User: The target is the YwpF-like protein from Bacillaceae.
Target sequence: MKTFRLVSLSVLPDSPSEEEIVEVDLIEGLIINREDNDRRWIIEAFIDKSYTDLFTTYKASNRELQLRVKITDESNEPAFVVATIMSINVLSEHLSVLFDAKIARTKFVNSEVILAQLLQQGLQGEELLKQFNHLVHQERKKLKTVK
Starting binder sequence: MSERDRRLMEMQREIARLPLEEVEGLANLTLDKLREGVERRYPDMSDEDVEQMAADLRLFIIMLFRKKAEEERRRRQ

Predicted complex (target, then binder):
Amino acid sequence: MKTFRLVSLSVLPDSPSEEEIVEVDLIEGLIINREDNDRRWIIEAFIDKSYTDLFTTYKASNRELQLRVKITDESNEPAFVVATIMSINVLSEHLSVLFDAKIARTKFVNSEVILAQLLQQGLQGEELLKQFNHLVHQERKKLKTVK
Amino acid sequence: MSERDRRLMEMQREIARLPLEEVEGLANLTLDKLREGVERRYPDMSDEDVEQMAADLRLFIIMLFRKKAEEERRRRQ
Repeated sequence: MKTFRLVSLSVLPDSPSEEEIVEVDLIEGLIINREDNDRRWIIEAFIDKSYTDLFTTYKASNRELQLRVKITDESNEPAFVVATIMSINVLSEHLSVLFDAKIARTKFVNSEVILAQLLQQGLQGEELLKQFNHLVHQERKKLKTVK
Repeated sequence: MSERDRRLMEMQREIARLPLEEVEGLANLTLDKLREGVERRYPDMSDEDVEQMAADLRLFIIMLFRKKAEEERRRRQ
């Protein structure tokens, strides 16, 4: 069993037009890979008790949540997981939320693929730069939108 | 079985005997406080092993709290 620090946690909306990204202010976080199933992870968010109503609402909806997380260091690229809430544990001073998570296929901006496609389309010079910057920015905006 | 795994099981057995309110007290600790406890108990462990053991204890403590809280609720109904 391998355990890592989770340093950032965001809940992404199912539909960007209906909801905004929820940033969870972690006191601490853990992400744990179960050695007997590499596709299954346990996530713990150790957070302020004020989050109780938020996560109770999420759990009652019984929806799979799309999470954007940063593992180990804030400077690392975000990872994306699909999770359900296993439990909401109300403690005397804190809240502990456990998630059962599956690693989603990472939607990351692959700048080399974008560039290659634009070059194959015959774009050059200023138009190439404009389109490249536009597409990279739009894809990163979809992945990094913060409230 | 590694020495870290043996020591983890030893601490898990000790924690498992605790009543619900003491397990809850452990669940309220930060990882830094858990590491301090592991270091105090096993002063010869490497920092890497202490970090991993504290994280493993964290998960065990939360799962144990869930179990004990559920058992207590059923006994009172």
Structures and outcomes here are computed by a structure prediction model; no assay has measured any of them. The first candidate is R66→G. R66 is on the binder's helix 4 and lies against the target's S87. What does the edit do?

Reply: Predicted binding is improved, so G66 is carried forward into the working design. The arginine's contact with S87 disappears, and the glycine only just reaches the target's N89. The contacts don't explain the gain; at most, they suggest that the long charged side chain was not needed here.

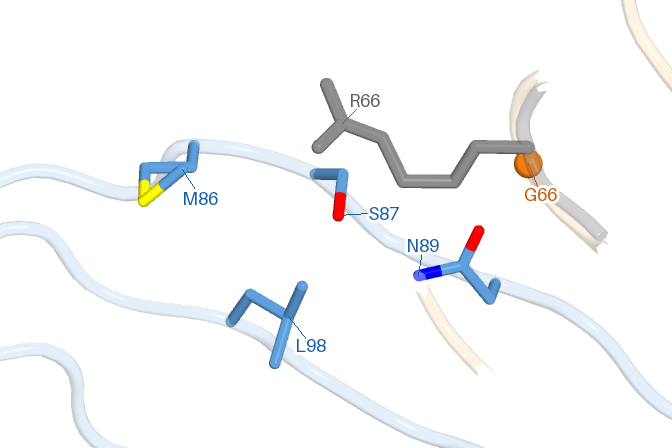
R66→G, with the old residue in gray, the new one in orange and the target's M86, S87, N89 and L98 in blue. Throughout, dashed lines are the polar contacts of just the one model drawn; a bond that most other predictions lack is treated as absent in the text.

User: Next is L29→F, in the binder loop just before helix 3. L29 has only a marginal contact with the target's F46. Does a bigger, aromatic side chain change anything?

Reply: Predicted affinity is essentially unchanged, and L29 stays. F29 has the same marginal contact with F46 as the leucine had. A likely reason is that this position sits too far from the target for side-chain size to matter much.

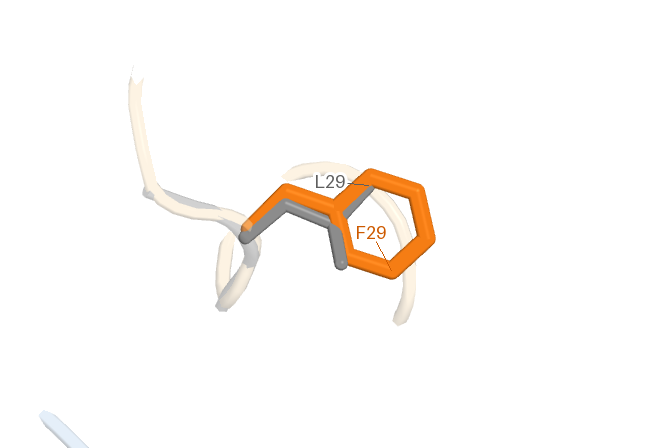
L29→F, with no target residue close enough to be drawn.

User: Now D56→Y, on helix 4. D56 hydrogen-bonds to the target's T3, near the start of its chain. What happens when the small acid becomes a large aromatic?

Reply: The candidate is a better predicted binder than the working design, and Y56 is carried forward. The tyrosine lies against M1 and T3, and its side chain hydrogen-bonds to the backbone of M1. The neighboring Q52 loses its own hydrogen bond to T3. The gain probably comes from the larger surface the ring offers to this part of the target.

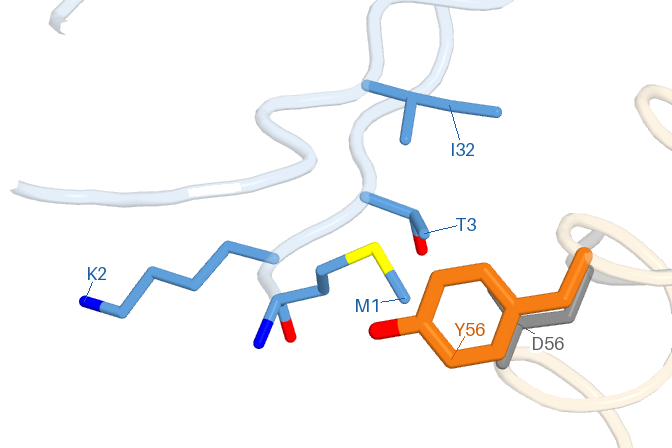
D56→Y beside the target's M1, K2, T3 and I32.

User: The next candidate is N28→Q, on helix 2. N28 touches L91 and E93 in a target loop, and its side chain hydrogen-bonds to S92, to H94 and to the backbone of E93. Does one more carbon in the side chain matter?

Reply: It leaves the prediction about where it was, so N28 stays. Q28 still hydrogen-bonds to S92 and H94 and still touches L91, but it now touches H94 rather than E93. Glutamine carries the same amide group, which may be why so much of the network survives.

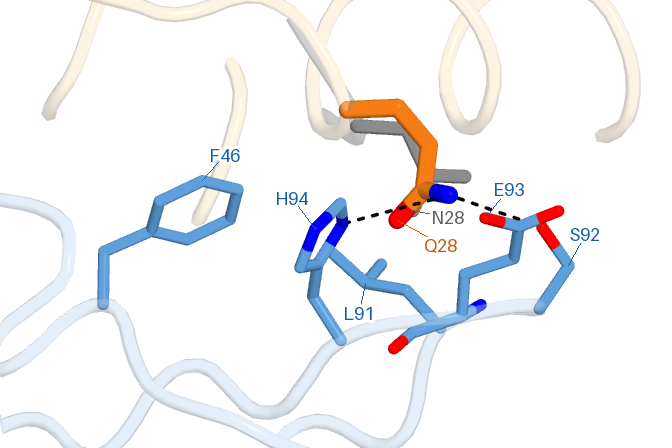
N28→Q near the target's F46, L91, S92, E93 and H94.

User: What about R58→M on helix 4? R58 lies against L30, E44 and F46 on the target's strands and forms a salt bridge with E44.

Reply: The modelled interface deteriorates badly, and R58 stays. M58 keeps only the contact with L30. Elsewhere, Y56 gains a contact with I32 and N28 loses its contact with E93. The likely reason is charge: methionine is long and flexible too, but it cannot pair with E44.

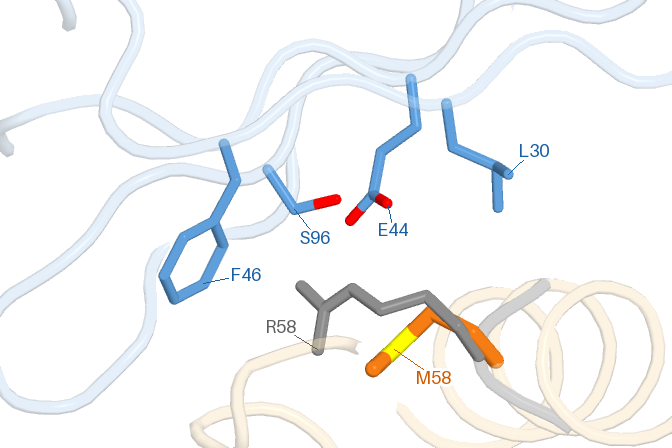
R58→M beside the target's L30, E44, F46 and S96.

User: Back to position 28, this time with N28→S. The asparagine has the same loop contacts as before: L91, S92, E93 and H94. Can a much shorter polar residue stand in for it?

Reply: Predicted binding is again about the same, and N28 is kept. Yet S28 loses the hydrogen bonds and has only slight contact with F46 and L91, while Y56 picks up a contact with I32. The contacts don't explain why so large a loss costs so little. They do suggest that the asparagine's hydrogen bonds add little to the prediction.

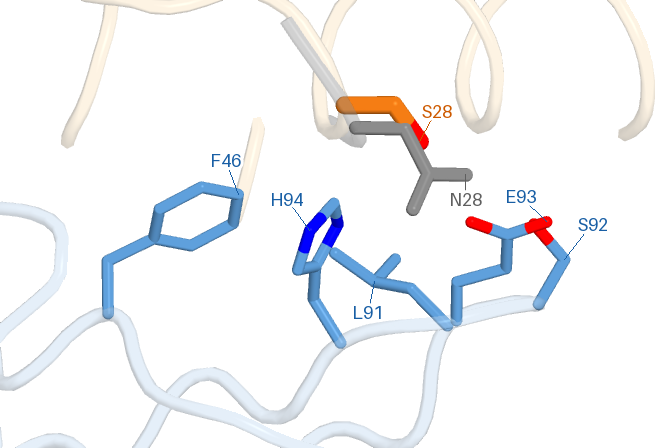
N28→S near the target's F46, L91, S92, E93 and H94.

User: Then R58→T. The arginine still spans L30, E44 and F46, with its salt bridge to E44. Is a small polar side chain enough?

Reply: This candidate comes out far behind in the prediction, and R58 remains. The binder shifts in the model, T58 holds no lasting contact with the target, and N28 loses its contact with E93. Threonine is both shorter and uncharged, so it probably cannot replace either the reach or the charge pairing.

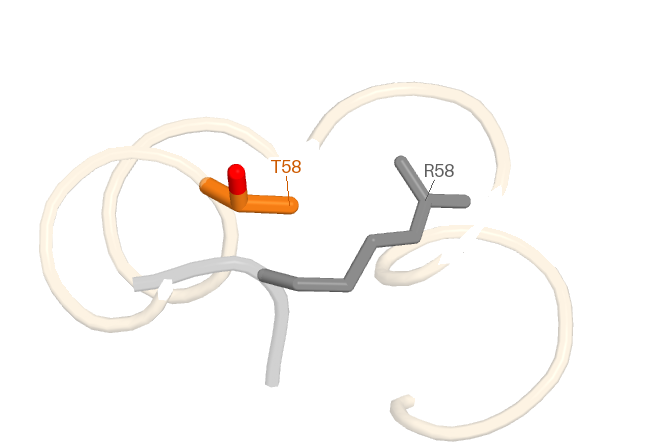
R58→T, with the earlier binder laid onto the new pose and no target residue close enough to be drawn.

User: Now E24→D, on helix 2. E24's side chain hydrogen-bonds to the backbone of S92 in the target loop. The charge stays the same, but the side chain is one carbon shorter.

Reply: Predicted affinity increases, and D24 joins the working design. The aspartate keeps the hydrogen bond to the backbone of S92, adds one to the S92 side chain and lies against that residue. L31 also gains a contact with E28. The shorter acid seems to fit S92 more closely.

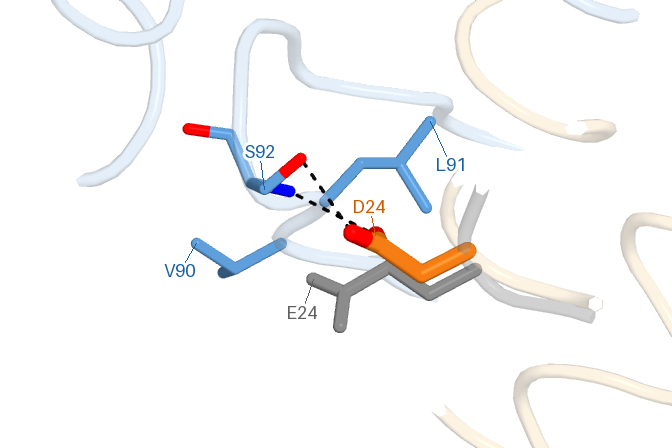
E24→D beside the target's V90, L91 and S92.

User: F65→L comes next, on helix 4. F65 rests against the target's N89, V90 and L91. Would another greasy side chain do the job?

Reply: No, it is a far poorer predicted binder, so F65 stays. L65 has only a faint contact with L91, and L31 loses its contact with E28. The leucine is hydrophobic but smaller and not aromatic, so it probably leaves much of this patch uncovered.

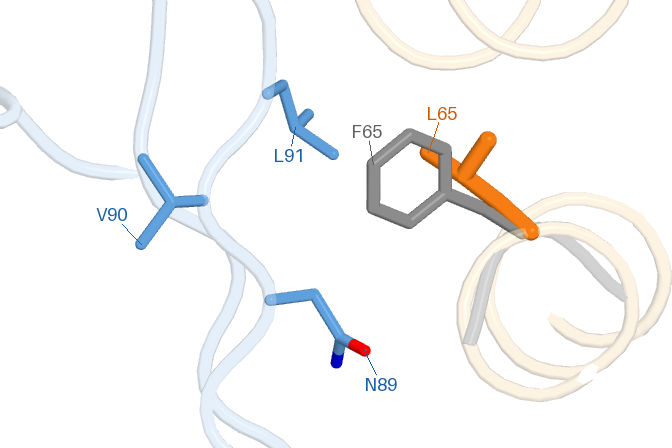
F65→L beside the target's N89, V90 and L91.

User: How about D24→S? D24 now hydrogen-bonds to both the backbone and the side chain of S92. Serine is also small and polar.

Reply: Predicted binding is greatly reduced, and D24 is kept. S24 has no lasting contact with the target. N28 also loses its contact with E93 and its hydrogen bond to the backbone of H94. Serine can form hydrogen bonds but has no negative charge, which suggests that the acid group matters here.

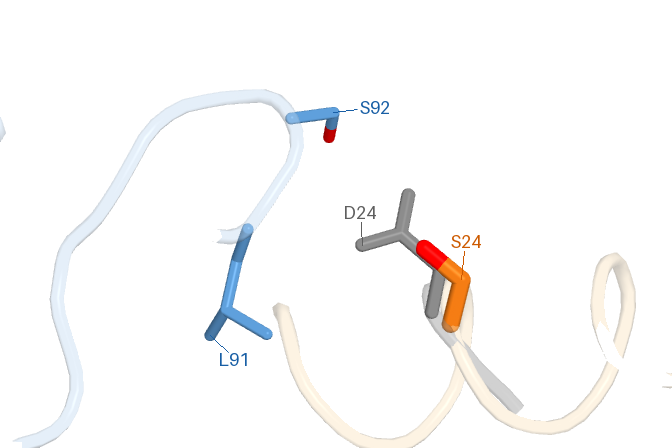
D24→S beside the target's L91 and S92.

User: Position 58 again, with R58→E. The arginine's salt bridge is with E44, an acid on the target. What does reversing the charge do?

Reply: The prediction falls far below the working design, and R58 stays. The model no longer settles on a reliable placement for the binder, so there are no new contacts to read. A likely cause is repulsion, since E58 would bring a negative charge towards E44.

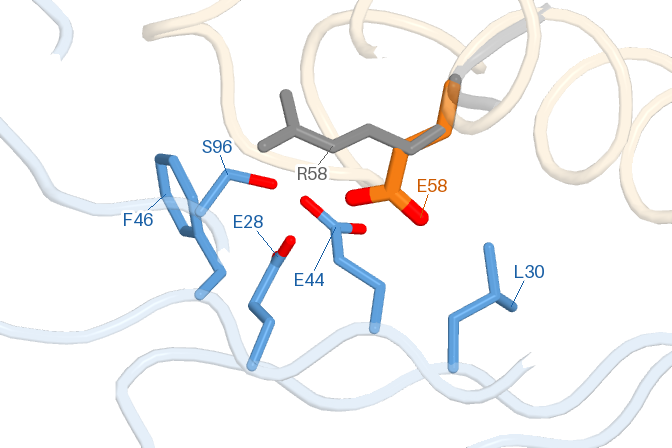
R58→E, laid onto the earlier design's pose, near the target's E28, L30, E44, F46 and S96.

User: Next, L59→I on helix 4. L59 sits against I32, I42 and L98, all hydrophobic residues on the target's strands. Does the shape of the side chain matter?

Reply: Not noticeably: the candidate is level with the working design in the prediction, and L59 stays. I59 touches L30, I32 and I42 but no longer L98, which M63 now reaches. Y56 gains a hydrogen bond to the backbone of N33, while L31 loses its contact with E28. Leucine and isoleucine are equally hydrophobic and similar in size, which probably explains the tie.

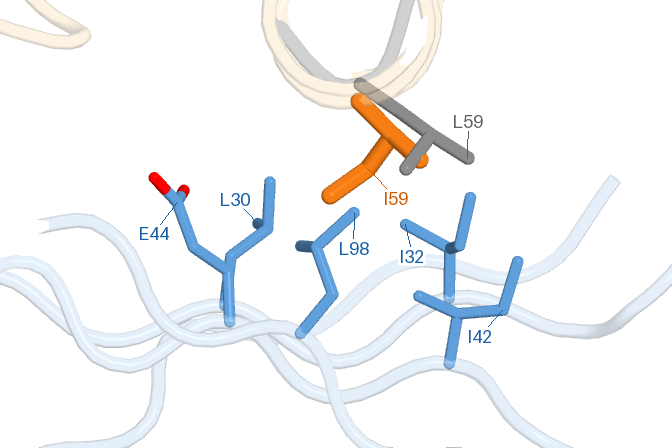
L59→I beside the target's L30, I32, I42, E44 and L98.

User: What if Y56→F removes only the hydroxyl? In the working design, Y56 lies against T3 and I32.

Reply: Predicted binding is unchanged within the model's resolution, so Y56 is retained. F56 still touches T3 and I32, and also reaches M1. The aromatic ring seems to do most of the work, with the hydroxyl contributing little.

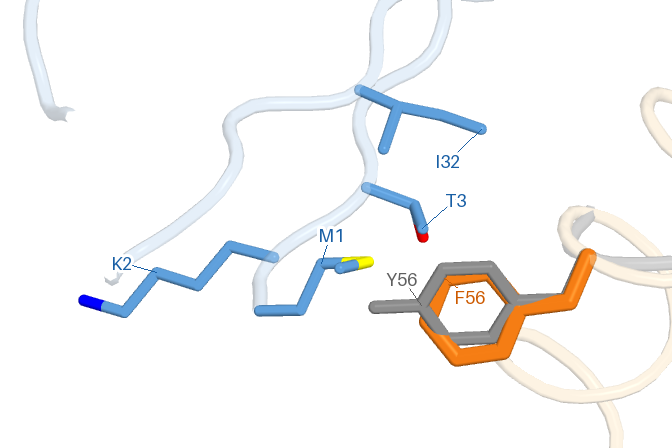
Y56→F beside the target's M1, K2, T3 and I32.

User: R58→M comes up a second time, now with D24 in the working design. R58 has the same contacts with L30, E44 and F46, and the same salt bridge. Does the new background rescue it?

Reply: It does not. Predicted affinity decreases sharply once more, and R58 is kept. This time the model finds no dependable placement, so the contacts cannot be compared. The loss of the positive charge opposite E44 remains the likeliest reason.

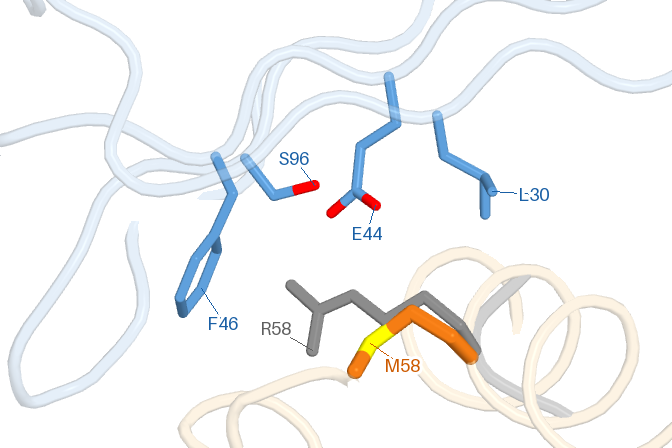
R58→M, laid onto the earlier design's pose, near the target's L30, E44, F46 and S96.

User: Then F65→Y, which keeps the ring and adds a hydroxyl. F65 covers N89, V90 and L91.

Reply: The modelled interface is about as good as before, and F65 stays. Y65 touches the same three residues and adds a hydrogen bond to the backbone of V90, with no visible benefit. Keeping the aromatic ring is probably what preserves the prediction.

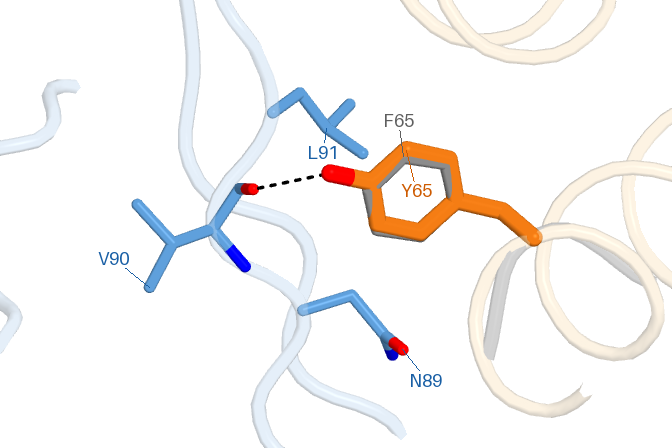
F65→Y beside the target's N89, V90 and L91.

User: A27→W is next, on helix 2. The small alanine sits against L91. Could a large aromatic cover more of the target?

Reply: The prediction says otherwise: the candidate is a far poorer predicted binder, and A27 stays. The model gives no trustworthy placement, so any new contacts are unknown. Tryptophan is probably too bulky for the space beside L91.

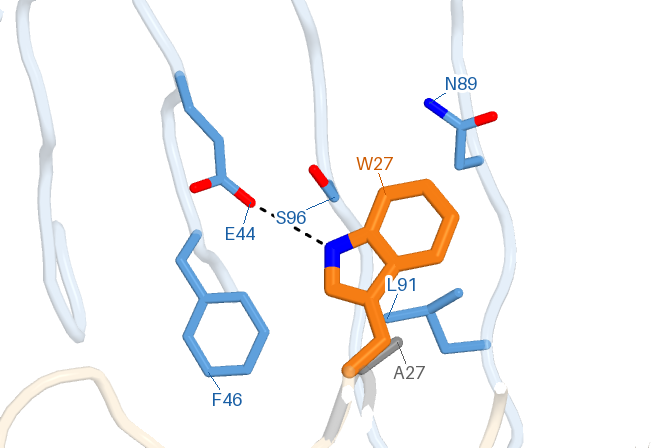
A27→W near the target's E44, F46, N89, L91 and S96.

User: And L59→A? The leucine touches I32, I42 and L98.

Reply: Predicted binding is reduced, though not as drastically as with the edits at R58, and L59 stays. A59 touches only I32. Alanine is hydrophobic but small, so the likely cause is lost contact with I42 and L98.

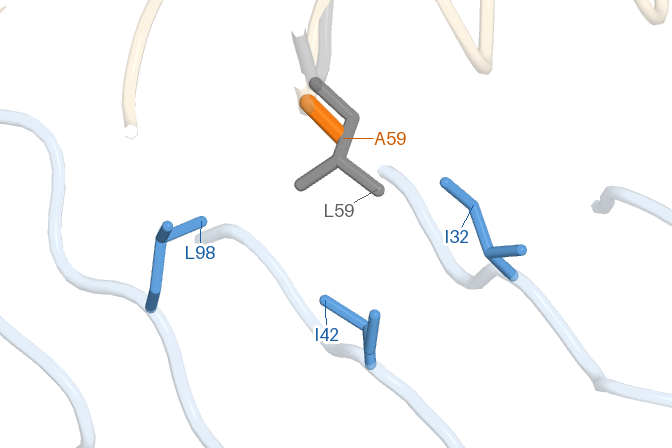
L59→A beside the target's I32, I42 and L98.

User: Which design is best overall?

Reply: It is the working design with R66→G, D56→Y and E24→D, which is predicted to be a far better binder than the starting sequence.
Final binder sequence: MSERDRRLMEMQREIARLPLEEVDGLANLTLDKLREGVERRYPDMSDEDVEQMAAYLRLFIIMLFGKKAEEERRRRQ

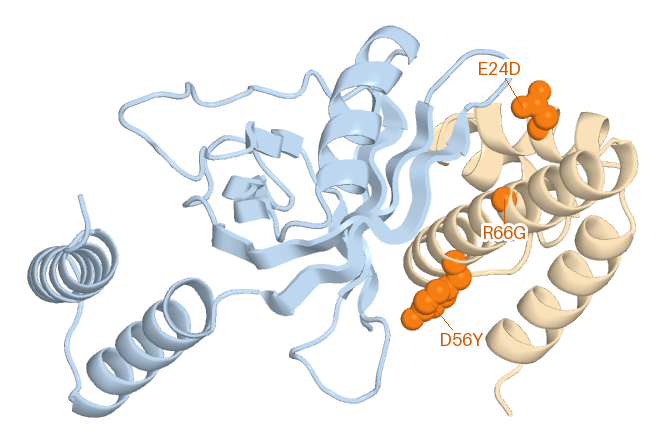
The whole final complex, with the target in pale blue, the binder in pale orange and the side chains that differ from the start as orange spheres.

User: So what does this target want from a binder?

Reply: The predictions favor a positive charge opposite E44. R58 supplies it, and methionine, threonine and glutamate all fall far behind; lysine is untested. Against N89, V90 and L91, they favor an aromatic at position 65: phenylalanine and tyrosine are level, while leucine is much poorer.

At S92, they favor a short acid. D24 comes out ahead of glutamate, and serine is far behind. Near T3 and I32, an aromatic at position 56 is preferred to aspartate, with or without the hydroxyl. Against I32 and I42, position 59 calls for a hydrophobic side chain of about leucine's size, since isoleucine holds level and alanine loses ground.

Things to avoid are a negative charge facing E44 and a tryptophan at position 27, beside L91; sizes between alanine and tryptophan are untested there. Position 28 tolerates glutamine and serine despite its many contacts, so a long list of hydrogen bonds is no proof of importance. Position 29 is similarly indifferent to phenylalanine. Glycine is favored over arginine at position 66, for reasons the contacts leave unclear.

Other modelled contacts, such as E51's salt bridge with the target's R5 and I62's contacts with N89, S96 and L98, look sensible to keep, but no edit tests them.